User: The target is the enamine deaminase RidA from Alphaproteobacteria: MTRRSIDVDKPFQKALPFAQGVVVEGELLFTSGITARDENGEVVGVGDLERQFEQCFGNIADIFEAAGTNFDHLVKVIMYTTDIRQCYEFPNAWRQYFGARPASTLVEVSALAHPDMMLEIEAVARIP

The starting minibinder is: SKEEAQAIAEEYMAVANEMVALILLVDNGEADKEETVAELDELMEELSELYEQLKEREDDIDPKDSRNYAYQRMLVFFALEDLKQ

This is the structural model for those sequences.
Amino acid sequence: MTRRSIDVDKPFQKALPFAQGVVVEGELLFTSGITARDENGEVVGVGDLERQFEQCFGNIADIFEAAGTNFDHLVKVIMYTTDIRQCYEFPNAWRQYFGARPASTLVEVSALAHPDMMLEIEAVARIP
Amino acid sequence: SKEEAQAIAEEYMAVANEMVALILLVDNGEADKEETVAELDELMEELSELYEQLKEREDDIDPKDSRNYAYQRMLVFFALEDLKQ
């Protein structure tokens, strides 16, 4: 009732870690673009996109906690990467954060704000 | 070499195509799930090893093909994991 996934007429669509659409009602949290900076503001995982993926989602987890939500309520993720091939190489890491099957966009961009950044993520979650 | 990369790519595609065919047989109720998942797990390990061999030779491979191999492996991984649910 408060959330449902939309998946239309494709083989294997429901096996993907994302839905074609997500219908929700209630209070929503929208994060800023989150990058792989640690608690000291330093970019970590230089050249290691999986490490940056973990850092980005760890930073998002901190924001979700502060807002009283978690990844079970993830509605949408938009990921900007400088190396889309590397993003496909760690599907197990995707499964750790995409269990709610959010709506998802992944695009390759030529650059992010810092030359060592390989990933930036916007997330939307429902506040339960 | 380019010849080595092409031979590995052909084997990669053959393994990937076999995995898709097996997954579809399970989805259609035409194959035993437990036996087929065991076979798929072995094929997934083989596919991953072939992927690493292609990655080692990336200078001999069109970048668009390299990206497609990575994407294909990810899709098959998700399909296999879903089948196990």

Where do they meet?

Model: The target offers Phe12, Leu16 and Pro17 in loops, and Lys14, Ala15, Ile84, Arg85, Tyr88, Glu89, Pro91, Asn92, Trp94 and Arg95 in helices. All structures and binding effects here are computed, not measured. Each mutant carries replacements in the binder and is compared with the reference, the best design so far.

User: What about aspartate 27 to phenylalanine, arginine 67 to isoleucine and alanine 70 to methionine?

Model: The old residues respectively graze the target's Phe12, touch Ile84 and touch Tyr88. Predicted binding is greatly reduced. Phe27 meets Phe12 and Ala15, Ile67 keeps Ile84, and Met70 adds Arg85, but the binder's Glu81 loses its salt bridge to Arg95. No single replacement can be blamed.

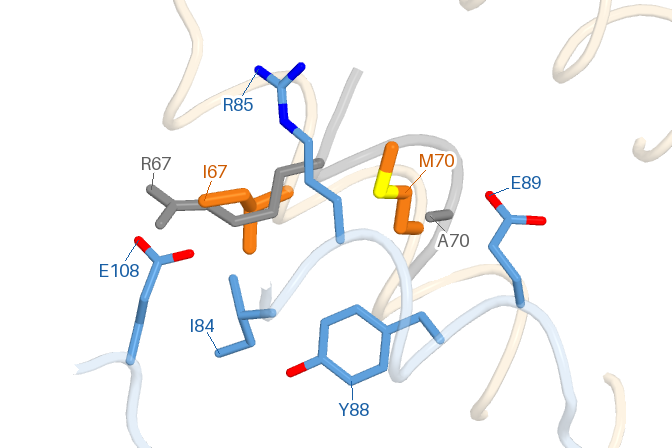
Arginine 67 to isoleucine and alanine 70 to methionine (old gray, new orange), near target Ile84, Arg85 and Tyr88 (blue). In every panel, a dashed line is a polar contact in that particular model; the text follows the consensus of the predictions, so the two can differ.

User: Arginine 73 to asparagine?

Model: Arg73 brushes the target's Glu89 and Pro91. The mutant is predicted to bind worse. Asn73 makes no lasting contact, and a helpful positive charge near Glu89 may be missed.

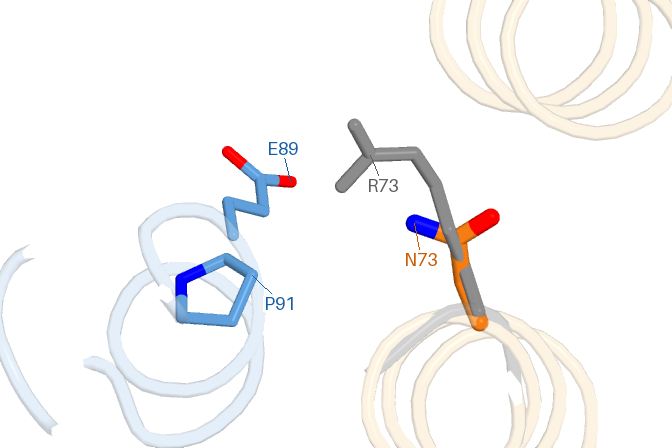
Arginine 73 to asparagine, near target Glu89 and Pro91.

User: Alanine 14 to glutamate?

Model: This first-helix alanine has no steady target contact. Predicted binding is essentially unchanged. Glutamate also stays clear of the target.

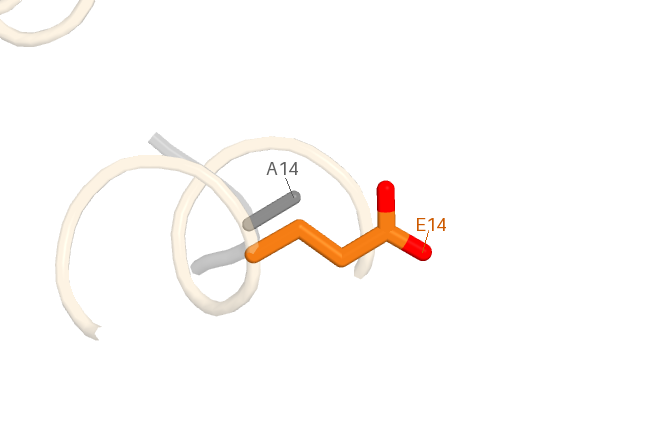
Alanine 14 to glutamate, with no target residue nearby.

User: Alanine 70 to tyrosine?

Model: Ala70, on the third helix, rests against the target's Tyr88. Computed binding goes down sharply. Tyrosine reaches Arg85 too, but probably crowds a tight space.

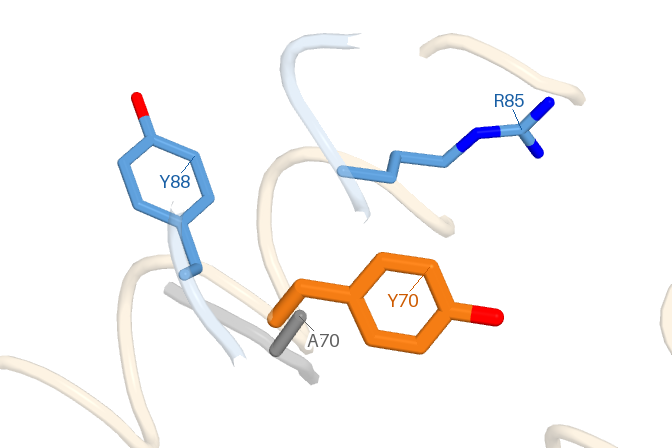
Alanine 70 to tyrosine, near target Arg85 and Tyr88.

User: Phenylalanine 78 to valine, alanine 79 to valine and aspartate 82 to alanine?

Model: Phe78 lies against the target's Pro17, Pro91, Trp94 and Arg95, Ala79 against Phe12, and Asp82 against Ala15. The mutant comes out behind in the prediction. Positions 79 and 82 keep their partners, but Val78 retains only Pro17, and the Glu81 bridge goes. Lost packing is a plausible cause, though not isolated.

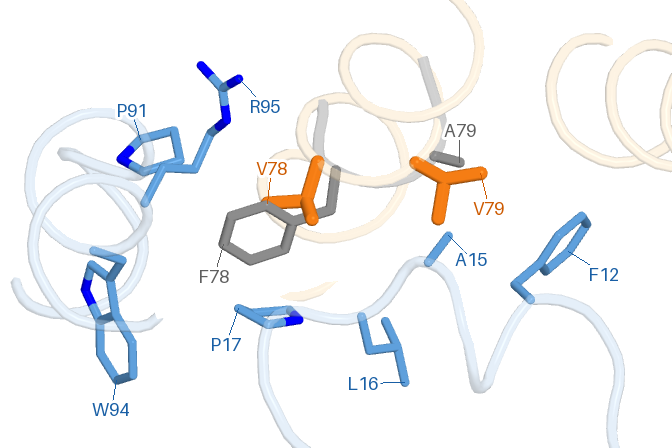
Phenylalanine 78 and alanine 79 to valine, near target Phe12, Pro17, Pro91, Trp94 and Arg95.

User: Leucine 24 to phenylalanine?

Model: Leu24, on the first helix, touches the target's Phe12. Computed binding holds about level. The ring keeps that contact, so either hydrophobic residue seems to serve. The Glu81 bridge disappears, suggesting it is dispensable.

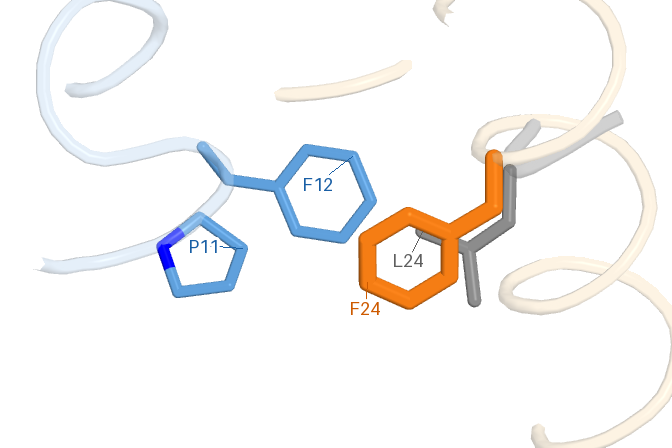
Leucine 24 to phenylalanine, near target Pro11 and Phe12.

User: Glutamine 53 to glutamate?

Model: Gln53, on the second helix, is off the interface. The calculation has no clear preference. Glu53 likewise finds no target partner.

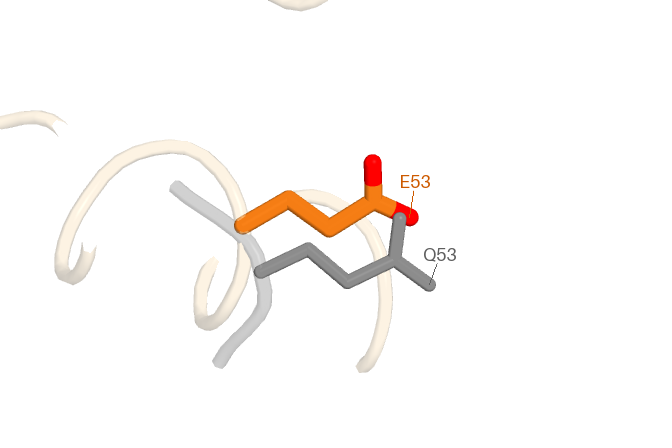
Glutamine 53 to glutamate, with no target residue nearby.

User: Alanine 70 to valine?

Model: Ala70 again starts against the target's Tyr88. The calculation disfavors this mutant. Valine adds Arg85, while the binder's Phe77 loses Asn92 and the Glu81 bridge breaks. Even modest bulk here may shift the helix.

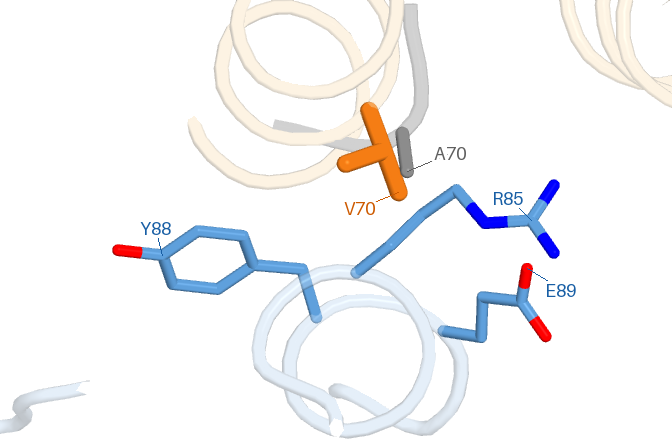
Alanine 70 to valine, near target Arg85, Tyr88 and Glu89.

User: Lysine 33 to glutamate, tyrosine 71 to phenylalanine and phenylalanine 78 to asparagine?

Model: Lys33 has no target partner, Tyr71 touches Tyr88, and Phe78 sits among Pro17, Pro91, Trp94 and Arg95. Predicted binding stays about the same. Glu33 remains free, Phe71 adds Leu16, and Asn78 hydrogen-bonds to Arg95 and the Ala15 backbone. The binder's Met74 gains Pro17, its Leu24 loses Phe12, and its Asp82 leaves Ala15 to take over Glu81's bridge. Gains may offset losses.

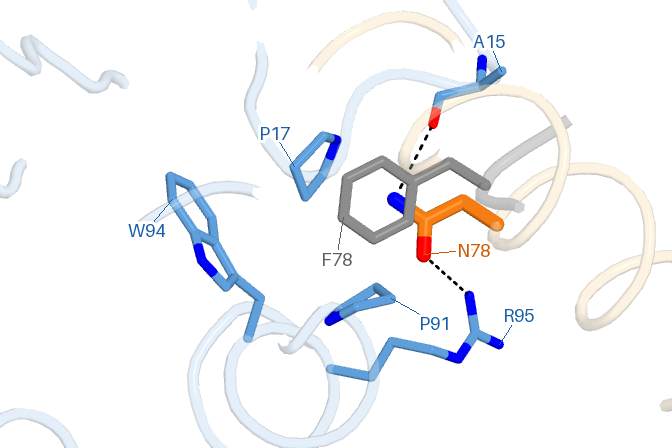
Phenylalanine 78 to asparagine, near target Ala15, Pro17, Pro91, Trp94 and Arg95.

User: Phenylalanine 77 to tryptophan?

Model: Phe77 leans on the target's Pro91 and Asn92. Predicted binding is improved, and this mutant becomes the reference. Trp77 keeps both and extends to Arg95, probably because its broader ring covers more surface.

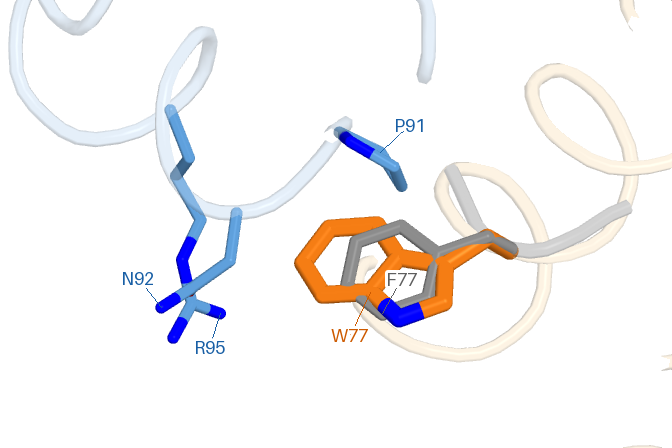
Phenylalanine 77 to tryptophan, near target Pro91, Asn92 and Arg95.

User: Phenylalanine 78 to methionine?

Model: Phe78 nestles among the target's Pro17, Pro91, Trp94 and Arg95. The mutant is predicted to bind much worse. Methionine touches the same residues, although the Glu81 bridge goes, so contacts explain little. Perhaps a flexible chain offers neither the ring's fit nor asparagine's hydrogen bonds.

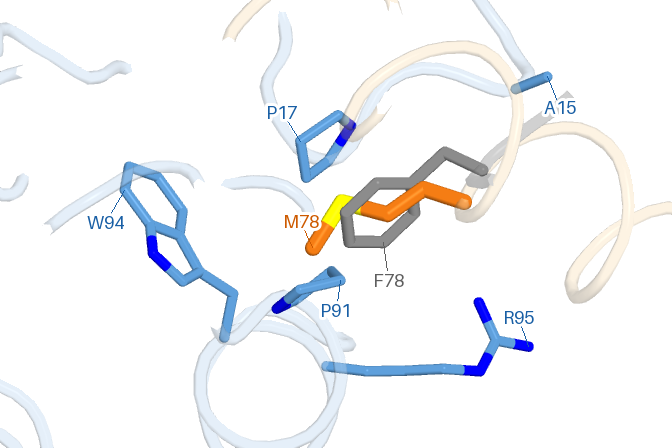
Phenylalanine 78 to methionine, near target Pro17, Pro91, Trp94 and Arg95.

User: Lysine 55 to glutamate?

Model: Lys55, on the second helix, forms a salt bridge with the target's Glu89. Computed binding drops steeply. Two negative charges now sit together, likely turning attraction into repulsion.

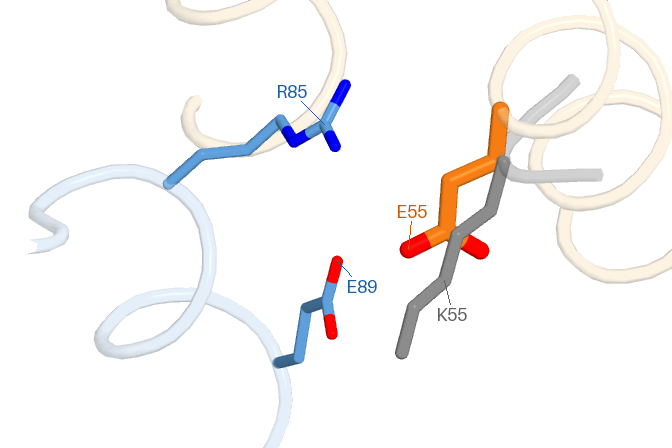
Lysine 55 to glutamate, near target Arg85 and Glu89.

User: Phenylalanine 78 to aspartate?

Model: The ring again starts among the target's Pro17, Pro91, Trp94 and Arg95. The calculation strongly disfavors this mutant. Asp78 makes a salt bridge and backbone hydrogen bond with Arg95. The binder's Asp82 bridges Arg95 instead of Glu81, and its Met74 loses Trp94. Unlike neutral asparagine, a charge may be too costly in this largely nonpolar hollow.

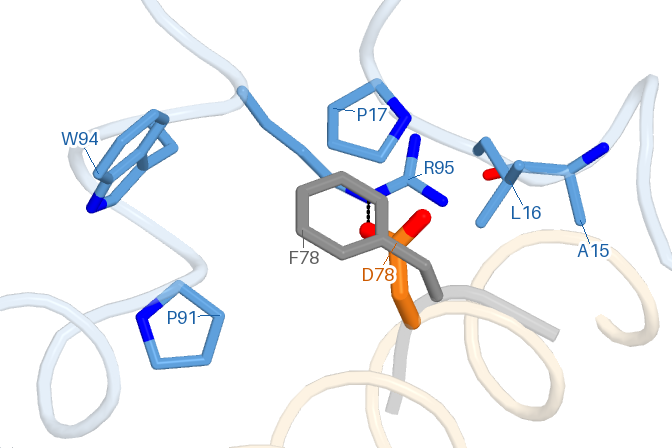
Phenylalanine 78 to aspartate, near target Pro17, Pro91, Trp94 and Arg95.

User: Methionine 74 to phenylalanine?

Model: Met74 touches the target's Tyr88 and Trp94. The mutant comes out ahead in the prediction and is the new reference, keeping Trp77. Phe74 adds Pro17 and Pro91, although the binder's Ala70 leaves Tyr88. A flat ring probably fits well among prolines and aromatics.

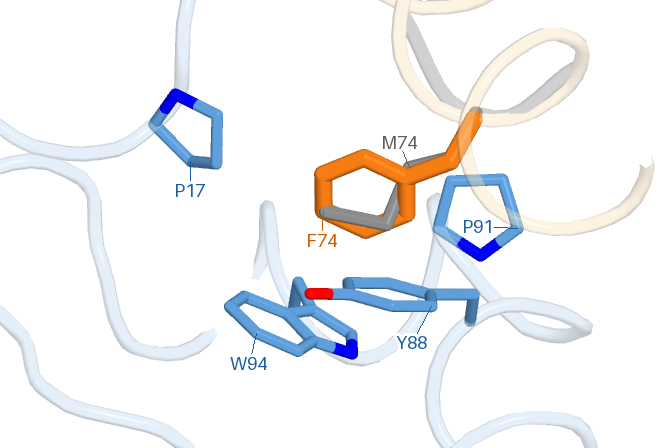
Methionine 74 to phenylalanine, near target Pro17, Tyr88, Pro91 and Trp94.

User: Tyrosine 51 to serine, glutamate 58 to aspartate and glutamate 81 to aspartate?

Model: Tyr51 touches and hydrogen-bonds to the target's Glu89, while Glu58 bridges Arg85 and Glu81 bridges Arg95. Predicted binding is reduced. Ser51 loses contact and Asp58 scarcely reaches Arg85, though Asp81 keeps its bridge. Lost reach from the second helix is the likely cause.

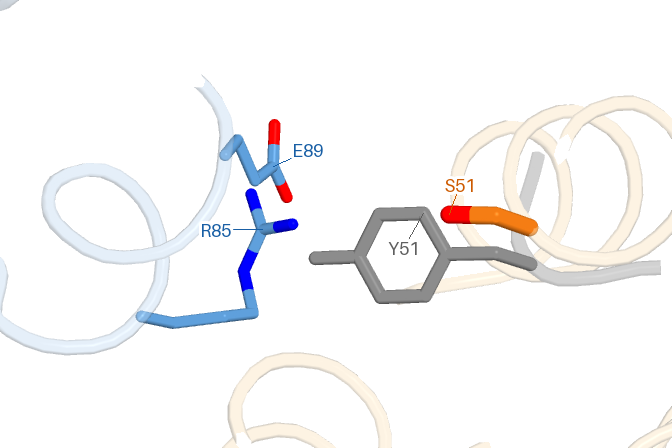
Tyrosine 51 to serine, near target Arg85 and Glu89.

User: Phenylalanine 74 to isoleucine?

Model: Phe74 contacts the target's Pro17, Tyr88, Pro91 and Trp94. The mutant falls far behind in the prediction. Isoleucine keeps only Tyr88 and Pro91, and the binder's Phe78 loses Arg95. Its Ser66 gains a hydrogen bond to Arg85 and its Ala70 regains Tyr88, but the shorter, branched chain apparently underfills the hollow.

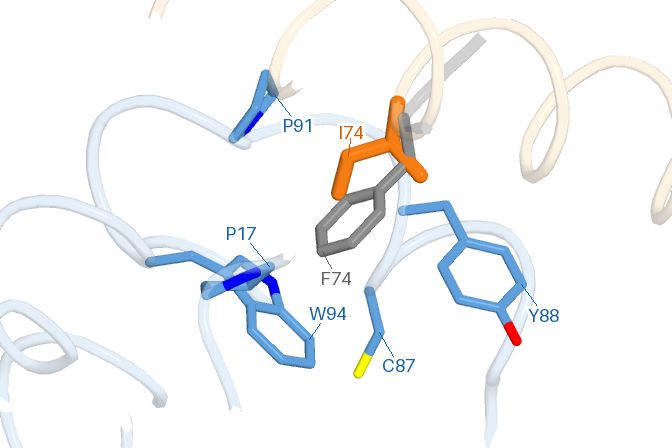
Phenylalanine 74 to isoleucine, near target Pro17, Tyr88, Pro91 and Trp94.

User: Leucine 75 to glutamine?

Model: Leu75 lies against the target's Phe12 and Leu16. Computed binding hardly moves. Glutamine keeps only Leu16, so this packing seems to matter little.

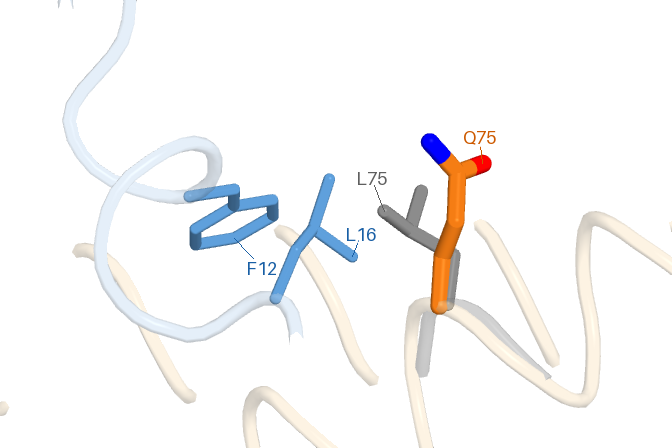
Leucine 75 to glutamine, near target Phe12 and Leu16.

User: Tyrosine 71 to isoleucine, alanine 79 to methionine and glutamate 81 to tryptophan?

Model: Tyr71 touches the target's Tyr88, Ala79 touches Phe12, and Glu81 bridges Arg95. Computed binding goes up, making this the reference. Ile71 and Met79 keep those partners, and Trp81 lies against Arg95. The binder's Arg67 loses a bridge to Glu108, and its Leu75 slips from Leu16. Fuller packing on Phe12 or Arg95 may help, but the credit cannot be divided.

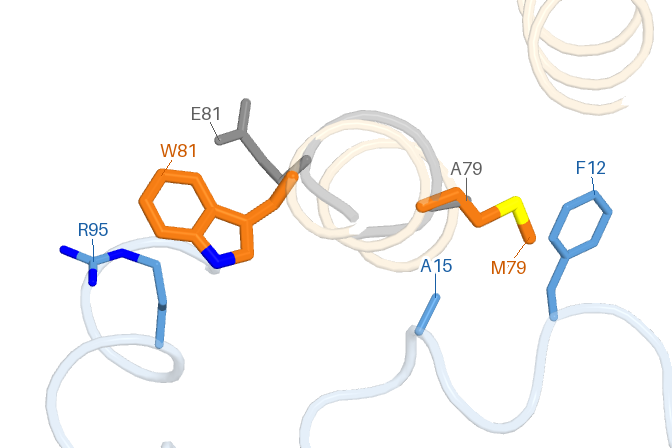
Alanine 79 to methionine and glutamate 81 to tryptophan, near target Phe12, Ala15 and Arg95.

User: Leucine 75 to methionine?

Model: Leu75 now only skims the target's Leu16. Predicted binding is about unchanged, so the reference stays. Methionine settles against Leu16, again suggesting a tolerant position.

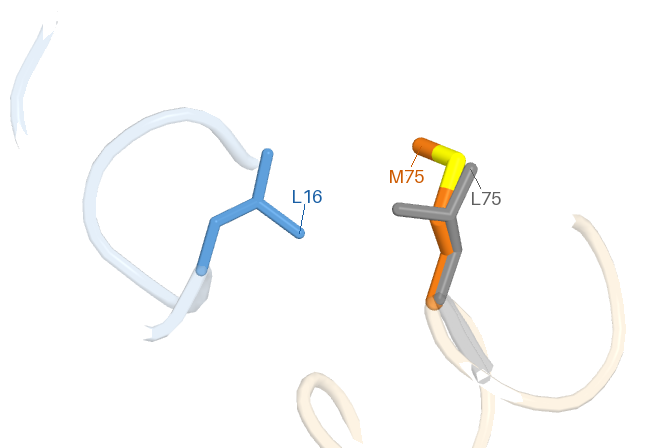
Leucine 75 to methionine, near target Leu16.

User: Which design is best overall?

Model: The one carrying Ile71, Phe74, Trp77, Met79 and Trp81, which has a confidently modelled interface and is predicted to bind far better than the start: SKEEAQAIAEEYMAVANEMVALILLVDNGEADKEETVAELDELMEELSELYEQLKEREDDIDPKDSRNYAIQRFLVWFMLWDLKQ

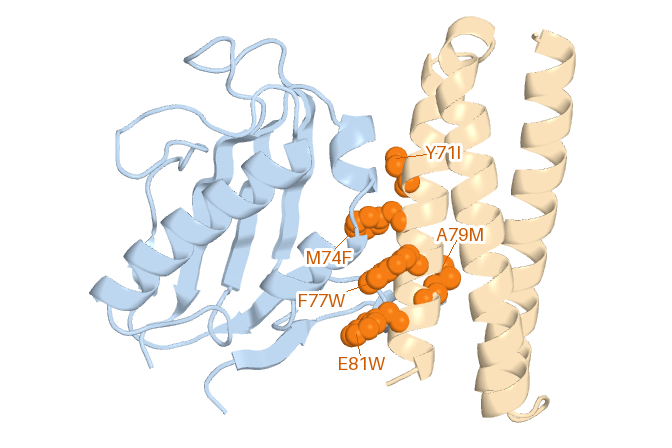
The final complex, with target pale blue, binder pale orange and changed side chains as orange spheres.

User: What does this target want from a binder?

Model: The predictions favor aromatic rings on the binder's third helix: phenylalanines at 74 and 78 against the target's Pro17, Pro91 and Trp94, and tryptophan at 77 across Pro91, Asn92 and Arg95. Ile71, Met79 and Trp81 are favored as a set. Hydrophobic residues at binder positions 20, 23, 24 and 79 cover the target's Phe12.

The polar edge appears to need reach and complementary charge: binder Tyr51, Lys55 and Arg73 toward the target's Glu89, and Glu58 toward Arg85.

The calculation disfavors enlarging the binder's Ala70, a negative charge at 55, isoleucine at 74, and methionine or aspartate at 78, where asparagine breaks even only alongside other replacements. Extra contacts alone do not ensure better predicted binding.